Editing a minibinder against a flagellar protein

Our target was a flagellar protein from Alcanivoracaceae, or possibly one domain of it. Its binding site was a largely helical, hydrophobic surface, interspersed with charged residues.

The target sequence: MKISADAVSQALSSVAHSALTPRQRVERVLNEVLTEERQTAVPEDLLPPVQQVNGVLRAYGVEFELSEHSGRTIIRLVDRESGEVIREIPPEELITLSERLEQIRGLLIRLTA

The starting binder, 92 residues long: MSEEEEKLLEEIIKKLIDAVIELLRILFGDDEEADKLEEEFKNNPETQKAVLAEARRLVKAFANAEDEEEADEIFWSSIEKIFKLFRKLLNQ

Predicted complex (target, then binder):
């Protein structure tokens, strides 16, 4: 019984295209892009600094509130007693403050080592 | 205290002041008010002494902390104390 080269070639092409089809490659790229956008969400980077600063601020009747709107992090300064929103805070201002505080901790570690 | 250690302490004090003023700038949303506070601090020896005393206390307490959690509590307690000193300056 003779197996034709065309039948073998057709079978290999069918299997190879099924495993590595252009559609599957596109889907992998799209999934990677969508995952990357989801992983760049800012709220997770802001939560520890916000929680720590709120510990300082609560004695003065205010706190920062985090929320998300259309995939963007929104930070509001609120009056704790009334719930009134005092103003909206650009996230970069809290990120900058967090970086300053981490620099101080680094200097303390060096001084006290 | 070595010259190198004294430089680090001075840098810590400067950064503590800058961080608390930046926090107040964020709270008030007004660069002019934050600049005014910084100027008032420069002209207030009692507040300067209090900030220096707290910075020295912070260094000693941080050095004696038993773990990172205690060190963090000491650090944030000092931020709160310095924040209170600047709030008092605003209300004089």
């Amino acid at each position: 019984m003779k197996i034709s080269a065309d039948a073998v070639s057709q079978a290999l092409s069918s299997v190879a295209h099924s495993a590595l089809t252009p559609r599957q490659r596109v889907e992998r790229v799209l999934n990677e892009v969508l995952t990357e956008e989801r992983q760049t969400a800012v709220p997770e980077d802001l939560l520890p600094p916000v929680q720590q600063v709120n510990g300082v601020l609560r004695a003065y009747g205010v706190e920062f509130e985090l929320s998300e709107h259309s995939g963007r992090t929104i930070i509001r300064l609120v009056d704790r007693e009334s719930g009134e929103v005092i103003r909206e805070i650009p996230p970069e201002e809290l990120i900058t403050l967090s970086e300053r505080l981490e620099q101080i901790r680094g200097l303390l570690i060096r001084l006290t080592a | 205290m070595s010259e190198e250690e004294e430089k680090l302490l001075e840098e810590i004090i400067k950064k503590l002041i800058d961080a608390v003023i930046e926090l107040l700038r964020i709270l008030f949303g007004d660069d002019e008010e934050a600049d005014k506070l910084e100027e008032e601090f420069k002209n207030n020896p009692e507040t300067q002494k209090a900030v220096l005393a707290e910075a020295r206390r912070l260094v000693k307490a941080f050095a004696n902390a038993e773990d990172e959690e205690e060190a963090d509590e000491i650090f944030w307690s000092s931020i709160e104390k310095i924040f209170k000193l600047f709030r008092k300056l605003l209300n004089q």

All the structures and binding changes here were predicted by computer, and none was observed in an experiment.

The binder's first helix ran from target Leu111 past Leu97 to Phe64. Its third helix met target Leu108 and Thr112, and its fourth covered target Val56, Tyr60 and Leu101. Each mutant was made from the running best, initially this design, and compared with it. Edited residues always belonged to the binder.

We began with Ile26 to Tyr, Ile79 to Glu, Lys84 to Met and Arg87 to Phe, which on this prediction would make binding far weaker. Ile26 had nestled against target Phe64 and Ile89, and Ile79 against Val56 and Leu101. Placing a charge on that greasy surface was plausibly costly, but no reliable pose emerged to check.

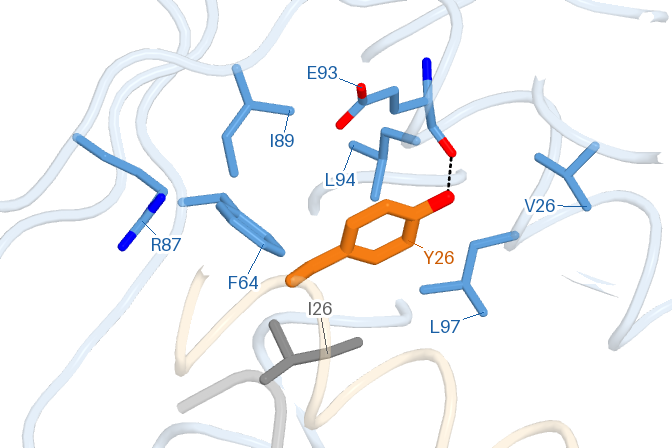
Ile26 to Tyr, with the old side chain gray, the new one orange, and target residues including Phe64 and Ile89 blue. In every panel, a dashed line is a polar contact in that particular model; a bond that most other predictions lack is treated as absent in the text.

With Leu8 to Glu, Lys15 to Val, Ala19 to Leu and Ala63 to Asn in place, predicted binding fell sharply. Again the binder could not be placed with confidence. Valine could not keep Lys15's hydrogen bond to target Gln103, and glutamate probably suited target Leu111 less than Leu8 had.

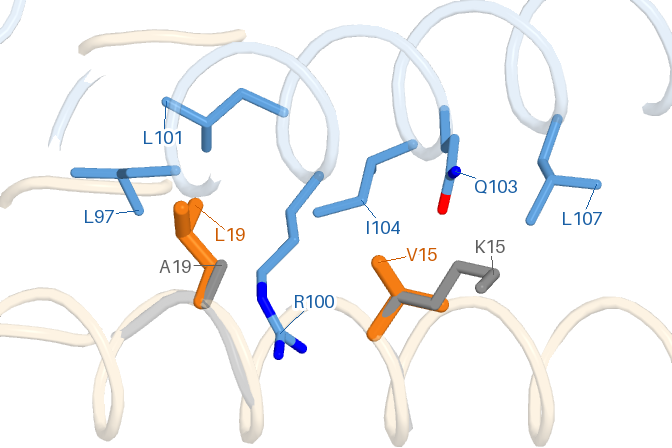
Lys15 to Val and Ala19 to Leu, laid onto the earlier pose near target Gln103 and Ile104.

Next came Lys15 to Phe, Ala71 to Gly, Trp76 to Ile and Lys84 to Gly, and the computed verdict was a loss. Position 15 gave up its hydrogen bond to target Gln103, and the smaller residue at 76 let go of target Val53, Val56 and Leu101. The glycines may also have loosened the fourth helix.

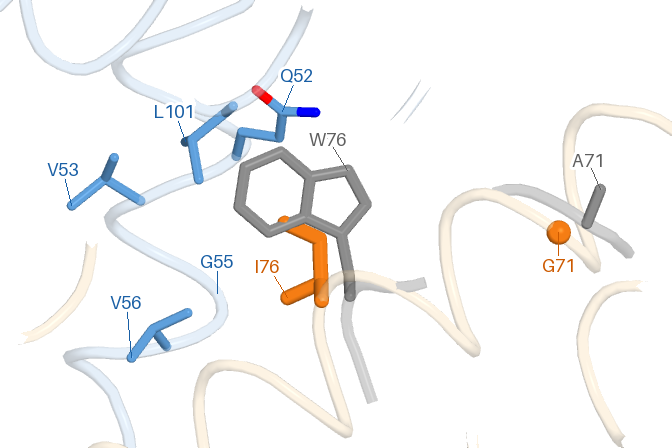
Trp76 to Ile and Ala71 to Gly, with target Gln52, Val56 and Leu101.

Introducing Met1 to Trp, Phe62 to Asp, Lys84 to Val and Arg87 to Asn decreased the binder's predicted affinity. Phe62 had covered target Leu108, Ile109 and Thr112, whereas aspartate kept only Thr112. Its new hydrogen bond there was probably poor payment for the lost hydrophobic cover.

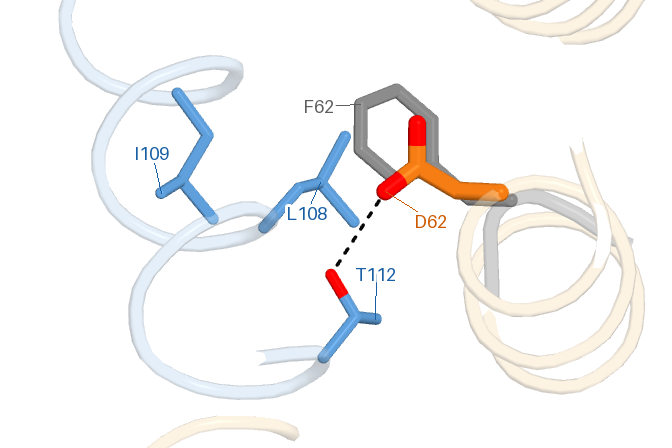
Phe62 to Asp, beside target Leu108, Ile109 and Thr112.

Ala19 to Leu, Leu27 to Phe, Leu58 to Ala and Ala63 to Gly were predicted to lower binding greatly. Leu19 gained a hold on target Leu101 and Ile104, but Ala58 fell short of target Leu108, and position 27 swapped target Leu57 and Leu77 for Tyr60 and Val62. New packing apparently could not replace the old.

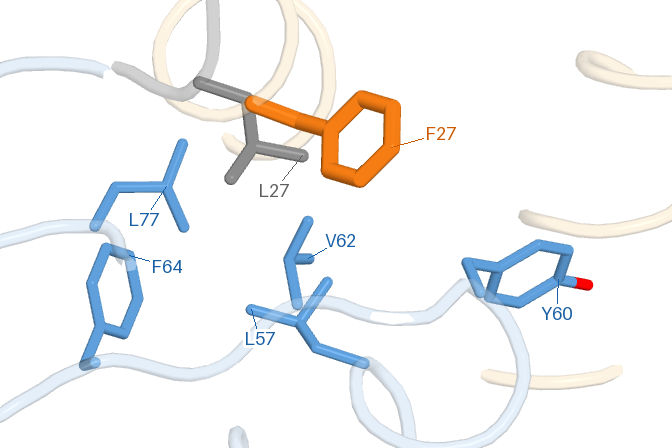
Leu27 to Phe, among target Leu57, Tyr60, Val62 and Leu77.

In silico, Leu8 to Gln, Leu58 to Ile, Ala63 to Ser and Leu85 to Ala lowered affinity. Position 8 lost target Arg110 and Ser63 only grazed target Thr112, although Ile58 kept Leu108. Binder Ile12, Leu23 and Ile79 also shed contacts, suggesting a diffuse loosening.

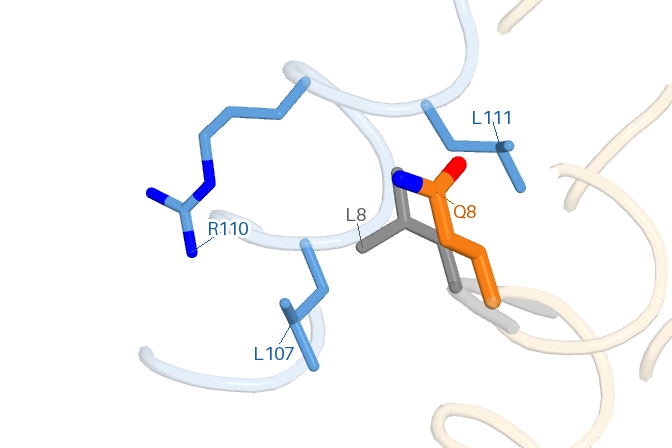
Leu8 to Gln, near target Leu107, Arg110 and Leu111.

On the next prediction, Leu9 to Asp, Lys15 to Leu, Leu27 to Phe and Ile79 to Leu would make binding much weaker. Leu79 kept its partners, but position 15 lost target Gln103 and Leu107. Phe27 again turned toward target Tyr60 and Val62, hinting that the ring did not fit where leucine had sat.

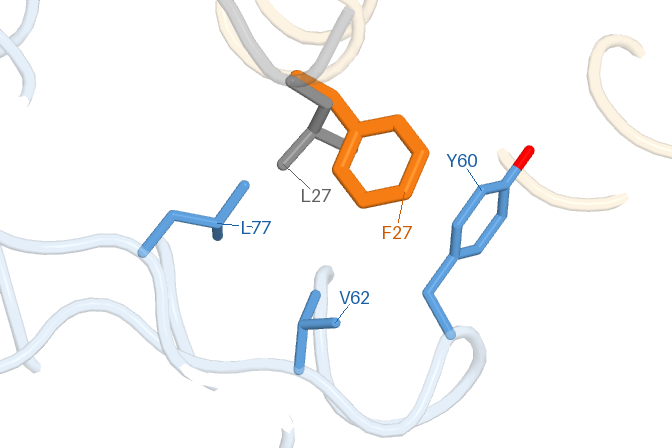
Leu27 to Phe near target Tyr60, Val62 and Leu77, with the old binder overlaid on the new pose.

With Glu22 to Tyr in place, predicted binding rose. From the first helix, glutamate had touched only target Leu97, while tyrosine lay across Glu93, Thr96, Leu97 and Arg100. An aromatic ring can cover both a leucine and the carbon stems of charged residues, and removing a negative charge near Glu93 may have helped too. This mutant became the running best.

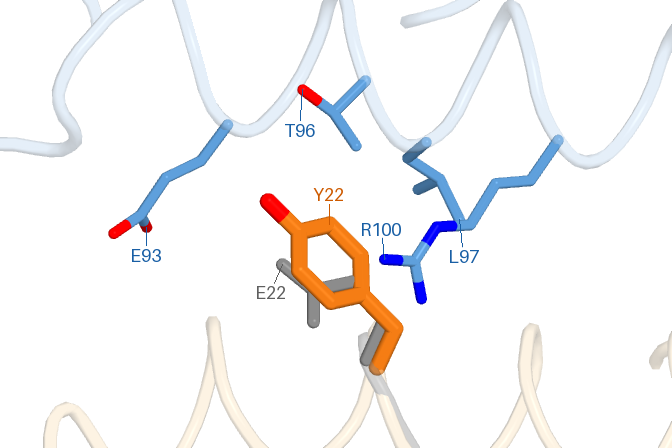
Glu22 to Tyr, with target Glu93, Thr96, Leu97 and Arg100.

For Glu5 to Gln, Arg25 to Met, Phe62 to Tyr and Ile79 to Met, the computed verdict was a loss. In the running best, Arg25 formed a salt bridge with target Glu93, which methionine could not. Tyr62 also lost target Ile109, perhaps because its hydroxyl disfavored that nonpolar spot.

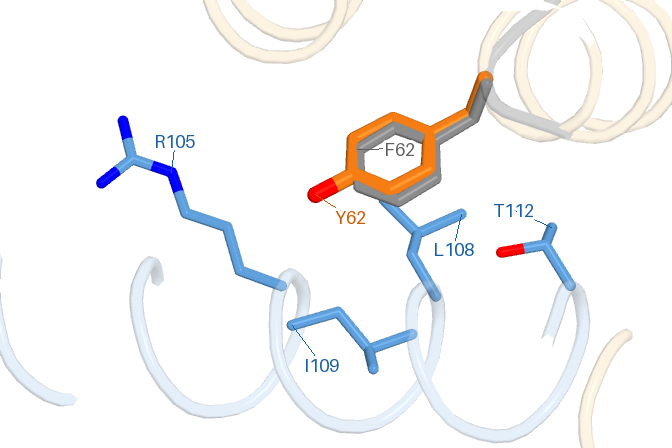
Phe62 to Tyr, beside target Leu108, Ile109 and Thr112.

Introducing Leu23 to Tyr greatly decreased the binder's predicted affinity. Leucine had fitted among target Val53, Phe64 and Leu97. Tyrosine met Leu57 and Leu97 in a shifted pose, and binder Ile26 and Phe83 lost packing as well. Since this edit stood alone, we could infer that the pocket had little tolerance for a larger, polar-tipped side chain.

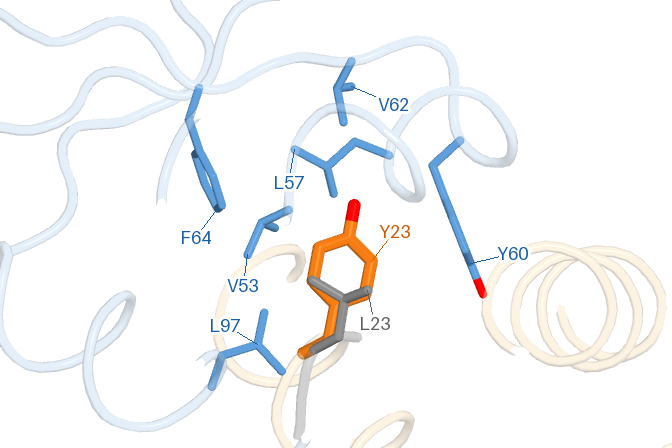
Leu23 to Tyr, among target Val53, Leu57, Phe64 and Leu97.

Glu5 to Met, Leu8 to Lys, Arg25 to Leu and Arg87 to Asn were predicted to lower binding. Where Leu8 had rested on target Arg110 and Leu111, lysine brought a like charge close to that arginine. The salt bridge to target Glu93 vanished and the binder moved, so electrostatics may have hurt at both places.

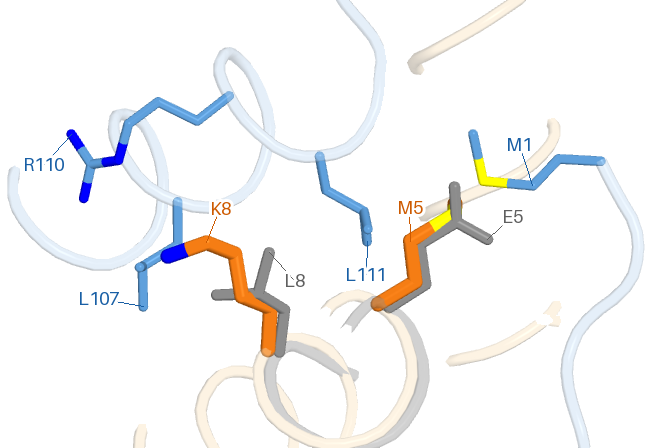
Leu8 to Lys and Glu5 to Met near target Arg110 and Leu111, with the old binder overlaid on the new pose.

In silico, Glu5 to Lys left affinity about the same. Both side chains leaned on target Leu111, presumably through their carbon stems, so the sign of the charge seemed unimportant. Binder Tyr22 lost touch with target Glu93 at no evident cost. This mutant was not kept.

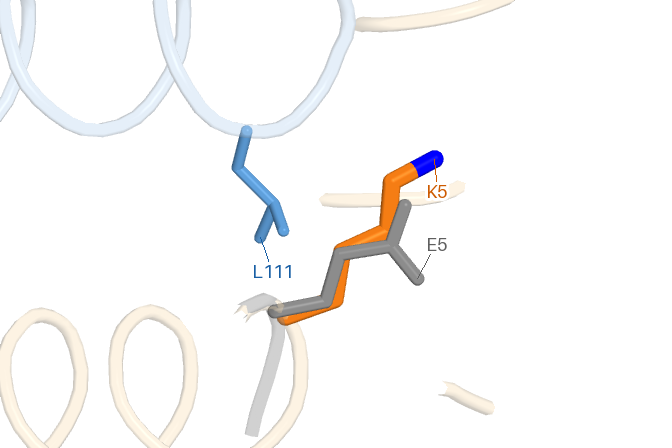
Glu5 to Lys, beside target Leu111.

On this prediction, Ala50 to Gln would make binding essentially no different. Neither side chain at this third-helix position made lasting contact with the target, and the running best stayed as it was.

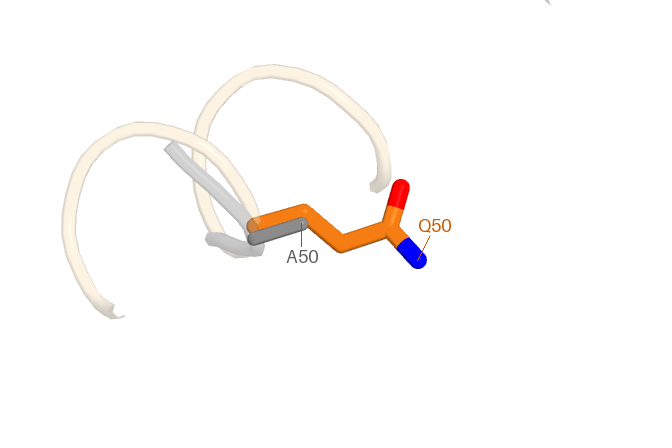
Ala50 to Gln, with no target residue near enough to draw.

With Tyr22 to Glu, Leu23 to Phe, Ile26 to Val and Phe75 to Tyr in place, modelled binding fell steeply. Position 22 retreated to target Leu97 alone, and both 23 and 26 lost target Phe64 as the pose changed. Tyr75 added hydrogen bonding to the target's backbone, but apparently not enough to offset the disturbance along the first helix.

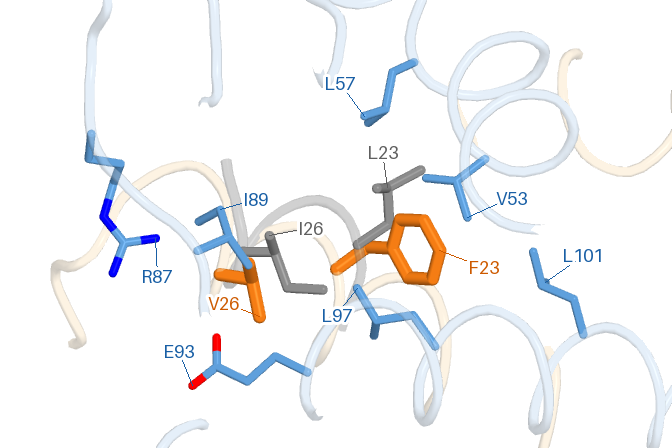
Ile26 to Val and Leu23 to Phe near target Val53, Ile89 and Leu97, with the old binder overlaid on the new pose.

Then came Phe83 to Pro, and the computed verdict was a heavy loss. The aromatic ring had spanned target Val56, Leu57 and Tyr60, while proline reached only Tyr60 and the binder shifted. Proline also lacks the backbone hydrogen that a helix relies on, so lost packing and a distorted fourth helix could both have contributed.

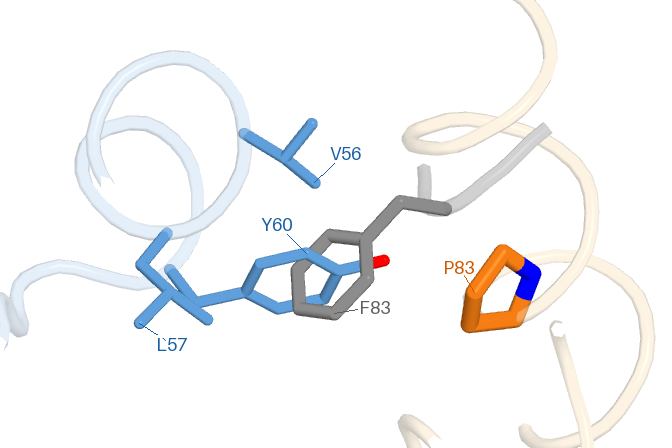
Phe83 to Pro, with target Val56, Leu57 and Tyr60.

Introducing Ile12 to Thr, Leu16 to Phe, Arg25 to Val and Leu27 to Lys sharply decreased predicted affinity. Ile12 had sat against target Leu107, Leu108 and Leu111, but threonine merely brushed that helix. Lys27 left target Leu57 and Phe64, Val25 could not pair with target Glu93, and the binder drifted toward the target's N-terminal residues. Polar side chains probably suited these oily patches poorly.

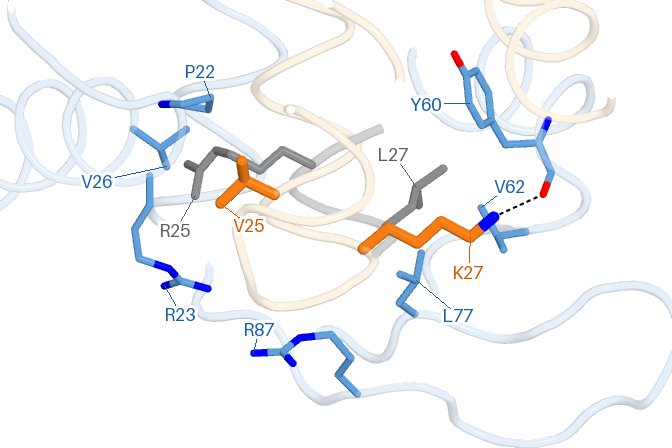
Leu27 to Lys and Arg25 to Val near target Arg23, Tyr60 and Leu77, with the old binder overlaid on the new pose.

Glu5 to Lys, Phe28 to Thr, Glu33 to Ala and Leu90 to Met were predicted to raise binding. The contacts did not explain why. Lys5 still rested on target Leu111, position 28 lost a backbone hydrogen bond to target Arg87, and positions 33 and 90 stayed out of the interface. Glu5 to Lys had been neutral alone, and no single edit could be credited. All four were carried into the running best.

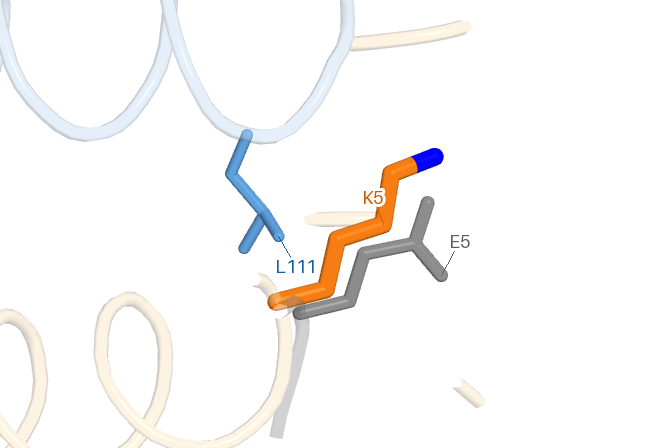
Glu5 to Lys, next to target Leu111.

In silico, Ile26 to Leu, Phe75 to Leu, Trp76 to Ile and Ile79 to Val lowered affinity. Leu26 lost target Phe64 and Leu97, and the smaller residues at 75, 76 and 79 all let go of target Leu101. Every replacement was still hydrophobic, which suggested that size and shape mattered as well.

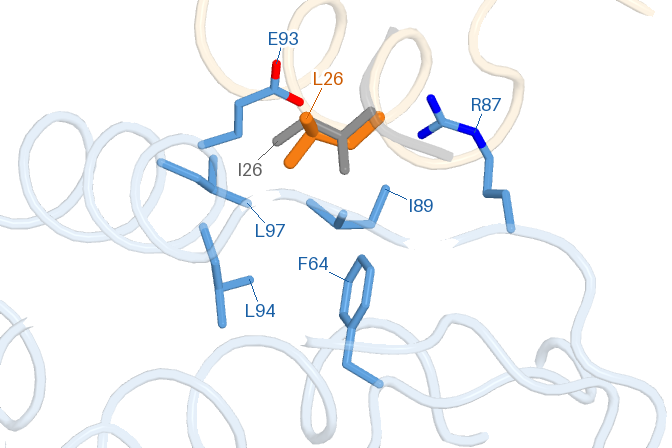
Ile26 to Leu, among target Phe64, Ile89, Glu93 and Leu97.

The best design overall therefore carried Glu5 to Lys, Glu22 to Tyr, Phe28 to Thr, Glu33 to Ala and Leu90 to Met. It was predicted to bind far better than the start, with a confidently modelled interface.

Its sequence: MSEEKEKLLEEIIKKLIDAVIYLLRILTGDDEAADKLEEEFKNNPETQKAVLAEARRLVKAFANAEDEEEADEIFWSSIEKIFKLFRKLMNQ

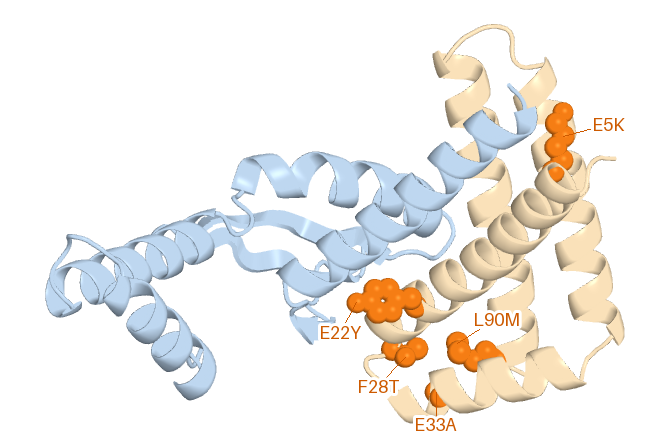
The whole final complex, with the target pale blue, the binder pale orange, and side chains that differ from the start as orange spheres.

So what did this target want? Along the binder's first helix, the predictions favored aliphatic side chains: Leu8 and Ile12 around target Leu111, and Leu23, Ile26 and Leu27 around target Phe64 and Leu97. Beside them they favored tyrosine at 22, the only gain traced to a single edit. On the other helices they favored large aromatics, with Phe62 and Phe75 over target Leu108, and Trp76 and Phe83 over target Val56. Lys15 and Arg25 seemed worth keeping as polar partners for target Gln103 and Glu93, although that salt bridge was not seen in every model.

The predictions argued most directly against tyrosine at 23 and proline at 83. More tentatively, because the edits came in groups, they argued against shrinking the interface aromatics, putting a ring at 27, placing charges on hydrophobic patches, or setting a positive charge beside target Arg110.